# Nanobody swaps against DEBR0S4_13102g1_1

The target, DEBR0S4_13102g1_1 from Saccharomycetales: MEPPTKKVKRRRNNDPSKQLSEEEKKLHHIQSEHRRREQIRSTFDRLVEIVPDLTANEKRSELTVITKTTSYIEKLREQNKRLVDLAQKKGIPMEKSVIKS

The starting nanobody, numbered sequentially along its chain: QVQLVESGGGLVQAGGSLRLSCAASGSIPSVAVTGWYRQAPGKQRELVAAIDSSGNTIYADSVKGRFTISRDNAKNTVYLQMNSLKPGDTAVYYCNLLDWRGGDLDAYWGQGTQVTVSS

Folding the sequences together gives this model.
């Protein structure tokens, strides 16, 4: 089981001497959402290059990208377990950090 | 930390039905994709069905029209209704929860529940 990793959200403190107008607050929100969407799009582009079963057309579906990526990760974990088991049978020393998760 | 517990597996005759449940406990991410995977002996773990926080679903081709995924957010529980079961559906079924909204993919797995379909 892979240990869970949580994304820690950062908080920004505005300069107390400056007050954002309602228009500035709306713009800040729009720009922040745009940056988040660009981040996701960039990550999905990279996943299409890495995950063999993921096609370029499929990157438009978050569900498909995430589930196929998960399937690939589990395949890699199963392959790593098999290689670790083989190495142990042959007496090859390995660091504990390499063994399962 | 999220813990997932599957239930509802068992032995059933072909053509029968089962309903799997997956209860989540602990610190639950506010947005998550939940789903079911299965693994038969000697085979790779494969996606069965998944549902996102908006209610969008996907299904493996082999189960479309027979299986239905749903979730109850108030109970932090996801369900898999399996109808018209076939011997080829025999596998250990794993519940899974994925949180990716912060740019990282955090994956949580249950321990699995055995489903055996006799001919």
């Amino acid at each position: 089981m892979e240990p869970p990793t949580k994304k820690v959200k950062r908080r920004r403190n505005n300069d107390p001497s400056k007050q954002l107008s309602e228009e500035e607050k709306k713009l800040h929100h729009i720009q922040s959402e745009h940056r988040r969407r660009e981040q996701i799009r960039s990550t999905f582009d990279r996943l299409v290059e890495i995950v063999p079963d993921l096609t370029a057309n499929e990157k438009r579906s978050e569900l498909t990208v995430i589930t196929k990526t998960t399937s690939y990760i589990e395949k890699l974990r199963e392959q790593n377990k098999r290689l670790v088991d083989l190495a142990q049978k042959k007496g090859i020393p390995m660091e504990k950090s390499v063994i399962k998760s | 930390q999220v813990q997932l517990v599957e239930s509802g597996g068992g032995l059933v005759q072909a053509g029968g039905s089962l309903r799997l449940s997956c209860a989540a406990s602990g610190s639950i991410p506010s947005v998550a994709v939940t789903g079911w995977y299965r693994q038969a002996p000697g085979k790779q773990r494969e996606l069965v069905a998944a549902i996102d926080s908006s209610g969008n679903t996907i299904y493996a081709d082999s189960v479309k029209g027979r299986f239905t995924i749903s979730r109850d957010n108030a109970k932090n529980t996801v369900y898999l209704q399996m109808n018209s079961l076939k011997p080829g559906d025999t596998a250990v079924y794993y519940c899974n929860l994925l949180d990716w909204r912060g740019g990282d993919l955090d994956a949580y797995w249950g321990q699995g529940t055995q489903v055996t379909v006799s001919s």

All structures and changes in binding described here were predicted, and none was measured.

## 1. D104G

The D104G mutant scored level with the starting design, which remained the baseline. Neither aspartate nor glycine at this CDR3 position made steady contact with the target.

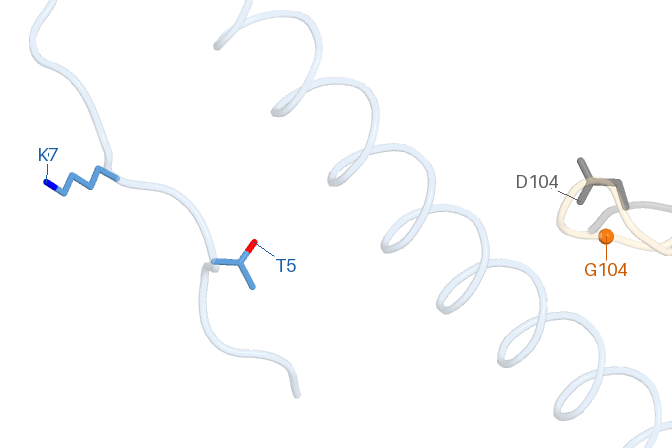
D104G near target Thr5 and Lys7, with the old side chain gray, the new one orange and target residues blue. Each close-up shows one of several predicted models, with close polar atoms joined by dashes; a bond that most other predictions lack is treated as absent in the text.

## 2. S27R

S27R left the modelled interaction essentially unchanged and was not kept. Like serine, the arginine in CDR1 found no lasting partner, although binder Val33 gained contact with target Ile66.

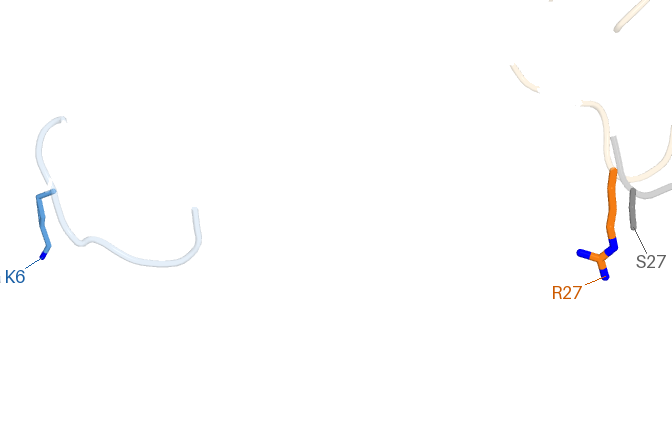
S27R near target Lys6.

## 3. P29S + I58E + R101G

P29S + I58E + R101G underperformed in silico, and no reliable pose emerged. Binder Pro29 had made no steady contact, Ile58 in CDR2 had rested against target Leu63 and Thr67, and Arg101 in CDR3 had sat near the like-charged target Arg36. Putting a charge beside Leu63 may have been costly, but the swaps could not be separated.

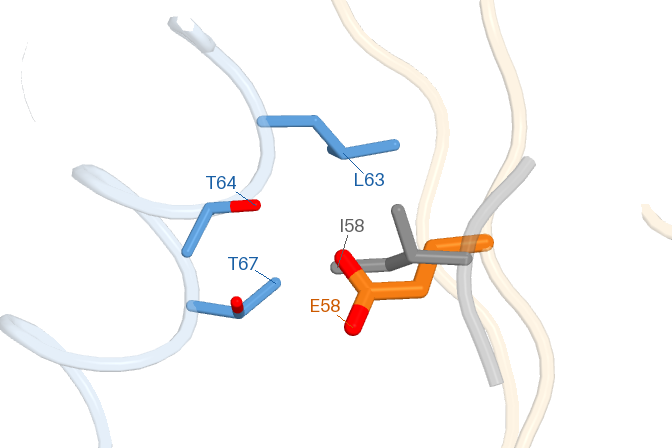
I58E with target Leu63, Thr64 and Thr67.

## 4. N56D + L98E + R101V

With N56D + L98E + R101V, the modelled interaction got much weaker and its geometry became uncertain. Binder Asn56 had only grazed target Leu63, whereas Leu98 in CDR3 had packed against target Ile66 and Thr70. Burying a carboxylate there was a plausible penalty, though the other swaps may have contributed.

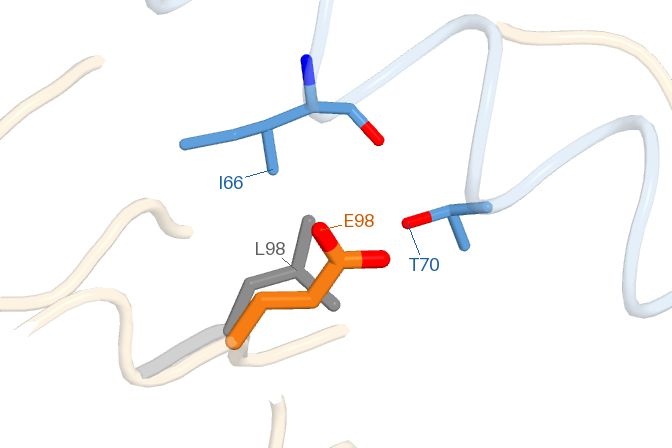
L98E overlaid on the baseline pose, with target Ile66 and Thr70.

## 5. Y108L

Y108L outperformed the baseline in silico and replaced it. Neither side chain at this CDR3 position touched the target steadily. Elsewhere, binder Asp106 gained a salt bridge to target Arg77, while binder Leu98 lost contact with target Thr70. The benefit was probably indirect, perhaps through a shift of the loop.

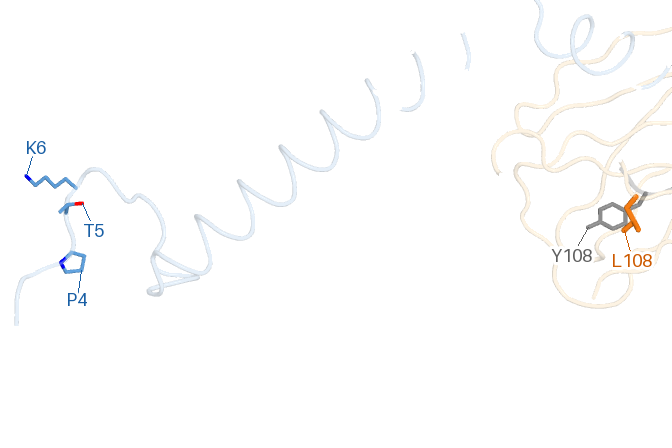
Y108L near target Pro4, Thr5 and Lys6.

## 6. L98I

L98I scored on a par with the baseline and was set aside. Isoleucine kept the packing on target Ile66 and also reached Thr70, suggesting that either hydrophobic isomer suited this site.

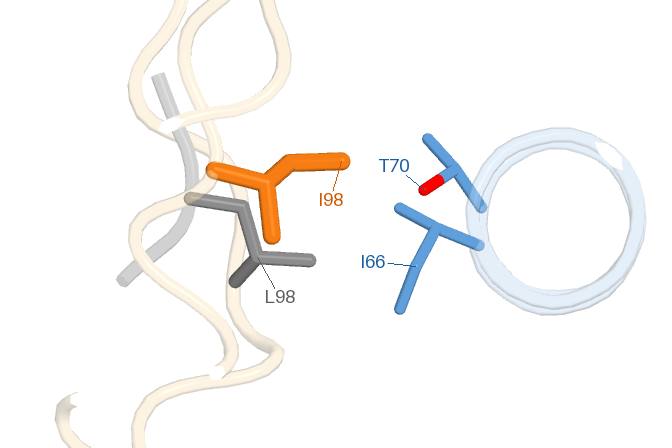
L98I with target Ile66 and Thr70.

## 7. I51Y + W100G + R101Q

The I51Y + W100G + R101Q mutant scored far below the baseline, without a dependable pose. Binder Ile51 had merely brushed target Leu63. Trp100 in CDR3, however, had covered target Ile40, Phe44, Glu62 and Ile66 and hydrogen-bonded to Glu62, with which binder Arg101 also formed a salt bridge. Losing both the ring and the charge probably mattered, in unknown proportions.

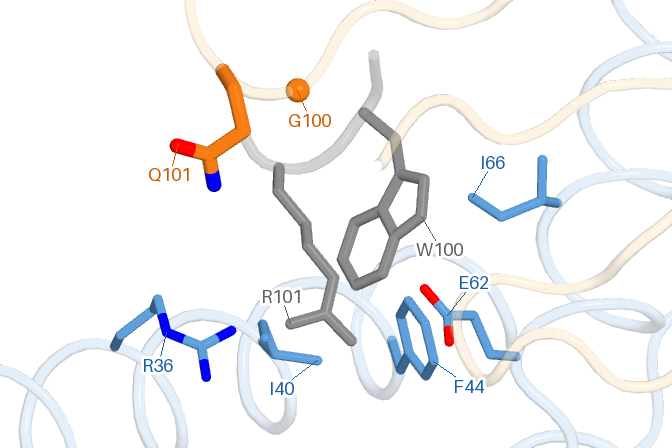
W100G + R101Q overlaid on the baseline pose, with target Arg36, Ile40, Phe44, Glu62 and Ile66.

## 8. D52V

D52V made the modelled interaction far weaker, leaving no convincing placement. Asp52 in CDR2 had lain against target Leu63 and close to the like-charged Glu62. Valine should have eased that repulsion, so the contacts did not explain the result. Its branched shape may have fitted the loop poorly.

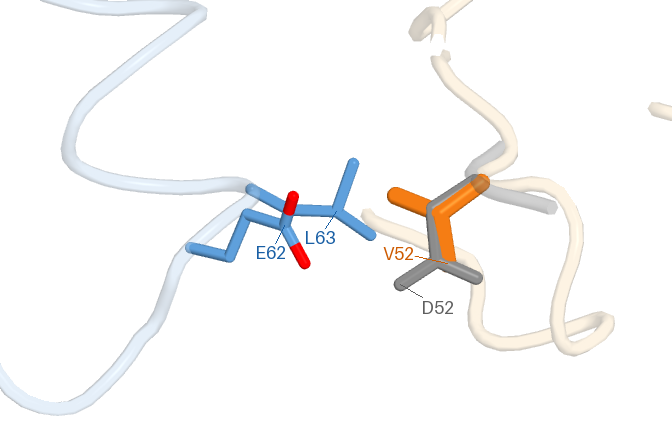
D52V overlaid on the baseline pose, with target Glu62 and Leu63.

## 9. I58R + L98P + D106N

I58R + L98P + D106N underperformed badly in silico and could not be placed reliably. Any of the swaps could have hurt. Arginine brought charge to target Leu63 and Thr67, proline constrained the backbone where leucine had met target Ile66, and asparagine lacked the charge that had paired with target Arg77.

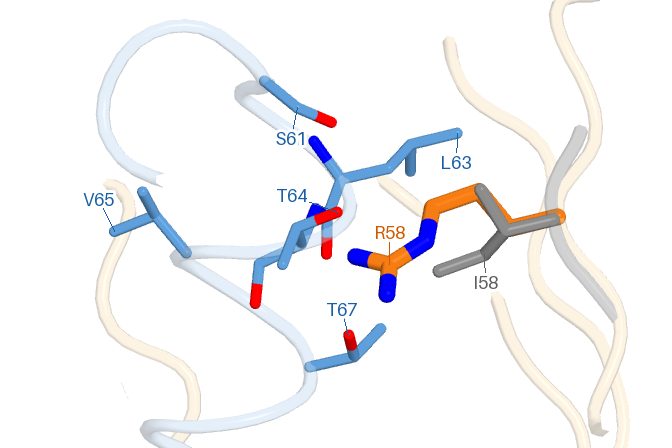
I58R overlaid on the baseline pose, with target Leu63, Thr64 and Thr67.

## 10. L105K

L105K scored well below the baseline, and its pose was uncertain. Leu105 in CDR3 had packed against the target's Leu47. This lone swap suggested that the site needed a nonpolar partner, since burying lysine's charged tip would mean stripping away its water.

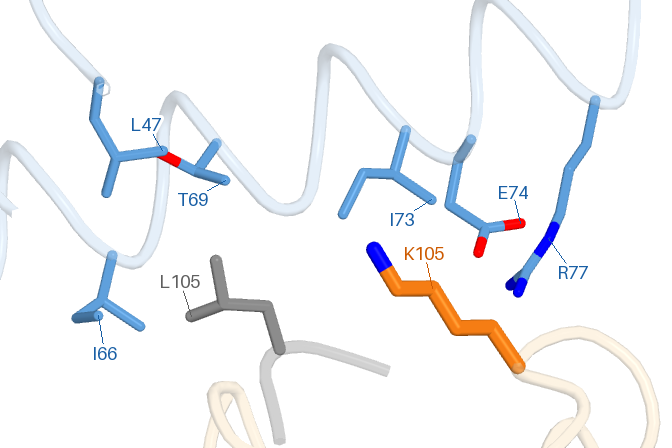
L105K overlaid on the baseline pose, with target Leu47, Ile66, Ile73 and Arg77.

## 11. A50P + I51D + R101K

The modelled interaction weakened sharply with A50P + I51D + R101K, and no trustworthy pose remained. Binder Ala50 and Ile51 had made only glancing contacts around target Leu63, but proline and aspartate might have disrupted their strand. Lysine kept the charge that had paired with target Glu62, though not arginine's hydrogen-bonding geometry.

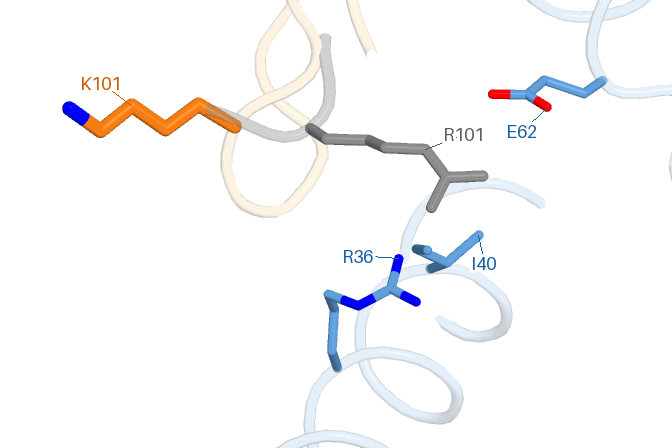
R101K overlaid on the baseline pose, with target Arg36, Ile40 and Glu62.

## 12. I58L

I58L performed much like the baseline in silico and was not adopted. Leucine stayed against target Leu63 but lost Thr67, so that nonpolar contact with the threonine appeared dispensable.

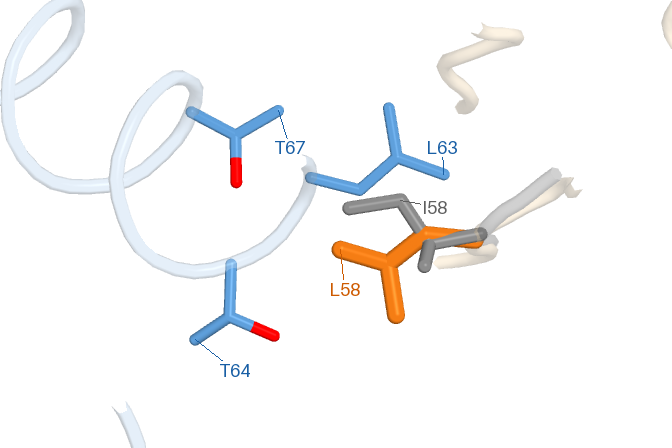
I58L with target Leu63, Thr64 and Thr67.

## 13. I58K + N96S + W100E

I58K + N96S + W100E fell far below the baseline's score, with no credible pose. Binder Asn96 had scarcely reached target Thr70. The other swaps put a positive charge beside target Leu63 and a negative one in tryptophan's largely hydrophobic site, next to the acidic target Glu62. Either could have been damaging.

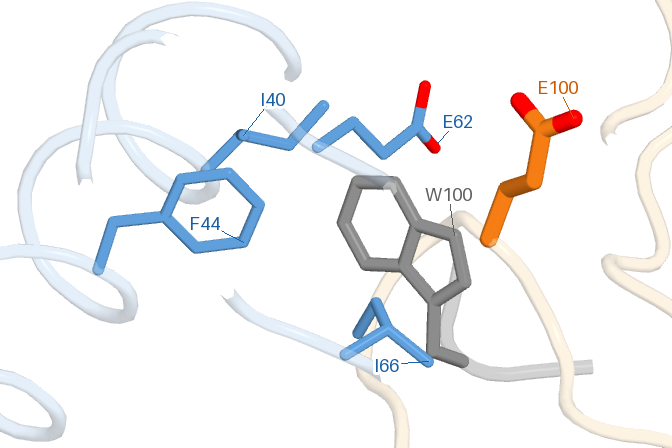
W100E overlaid on the baseline pose, with target Ile40, Phe44, Glu62 and Ile66.

## 14. V33I + D52G + I58Q

V33I + D52G + I58Q scored above the baseline and took its place. Ile33 in CDR1 retained valine's contacts with target Leu63 and Ile66. Binder Gly52 only skimmed Leu63, but removed the negative charge near target Glu62 without valine's bulk. Binder Gln58 packed against target Leu63 and Thr64 and hydrogen-bonded to Thr67, as a neutral amide can. No swap could be credited individually.

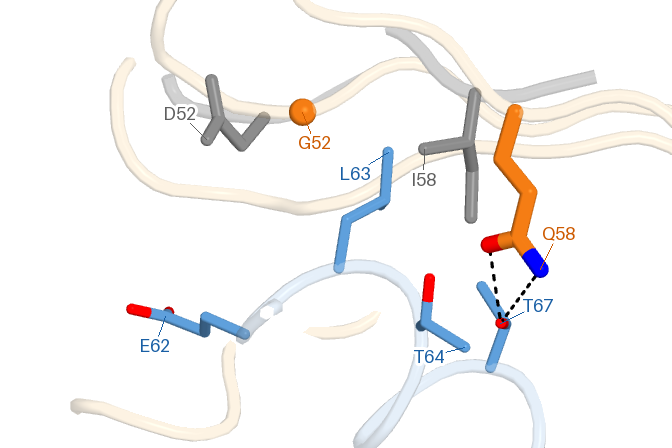
I58Q + D52G with target Glu62, Leu63, Thr64 and Thr67.

## 15. Q58Y

Q58Y greatly underperformed the new baseline in silico, and the pose became unreliable. Glutamine had fitted against target Leu63 and Thr64 while bonding to Thr67. Because isoleucine and leucine had been tolerated without that bond, the rigid ring's bulk seemed the likelier problem.

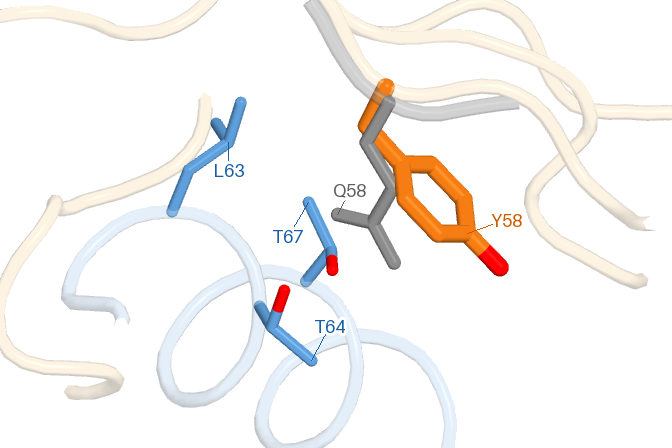
Q58Y overlaid on the baseline pose, with target Leu63, Thr64 and Thr67.

## 16. W100I

With W100I, the modelled interaction got much weaker. Tryptophan had spanned target Ile40, Thr43, Phe44, Glu62 and Ile66 and hydrogen-bonded to Glu62, whereas isoleucine reached only Ile66. Binder Arg101 also lost its salt bridge, and binder Gln58 shifted its packing from target Thr64 to Thr67. Hydrophobicity alone was apparently not enough here.

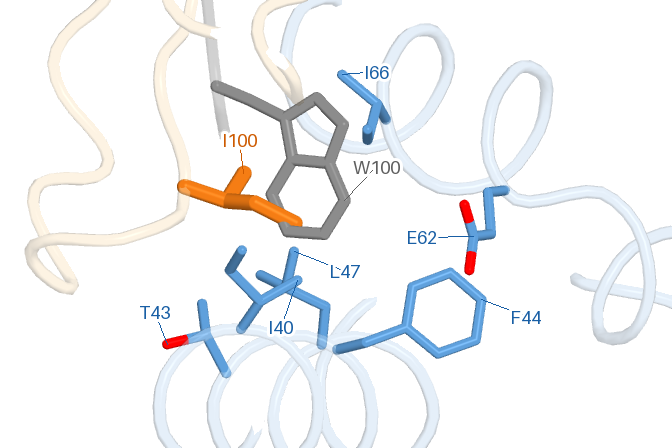
W100I with target Ile40, Thr43, Phe44, Leu47, Glu62 and Ile66.

## What the predictions favored

The best design carried V33I + D52G + I58Q + Y108L: QVQLVESGGGLVQAGGSLRLSCAASGSIPSVAITGWYRQAPGKQRELVAAIGSSGNTQYADSVKGRFTISRDNAKNTVYLQMNSLKPGDTAVYYCNLLDWRGGDLDALWGQGTQVTVSS

It scored far above the starting nanobody, and its interface was predicted with moderate confidence.

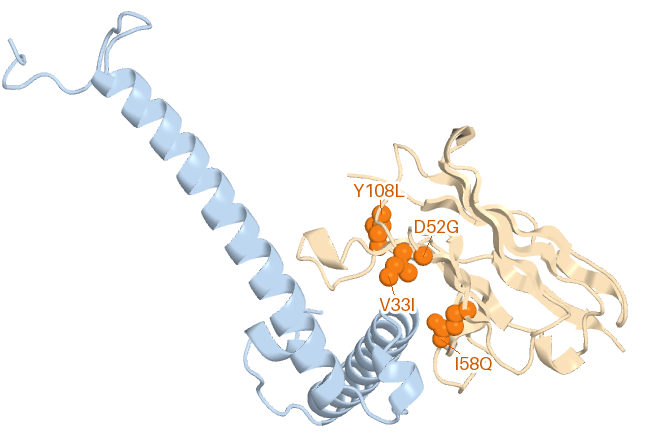
The final complex, with the target pale blue, the binder pale orange and the changed side chains as orange spheres.

The predictions favored nonpolar cover for the target's helices: a broad, hydrogen-bonding tryptophan at binder position 100, leucine at 105 against target Leu47, and leucine or isoleucine at 98 against target Ile66. Target Leu63 was well served by isoleucine at binder 33, glycine at 52 and a medium-sized, uncharged side chain at 58. Leucine was preferred to tyrosine at 108, probably indirectly.

In the final model, binder Arg101 paired with target Glu62 and binder Asp106 with target Arg77, though neither was tested alone. The framework's Tyr37, Gln44, Leu47 and Trp109, never varied, lay along target Thr67, Thr70, Glu74 and Lys75.

The clearest things to avoid were replacing tryptophan at binder position 100 with a smaller residue, lysine at 105, valine at 52 and tyrosine at 58. Charges at 58 or 98 and prolines at 50 or 98 also looked unfavorable, but appeared only alongside other swaps.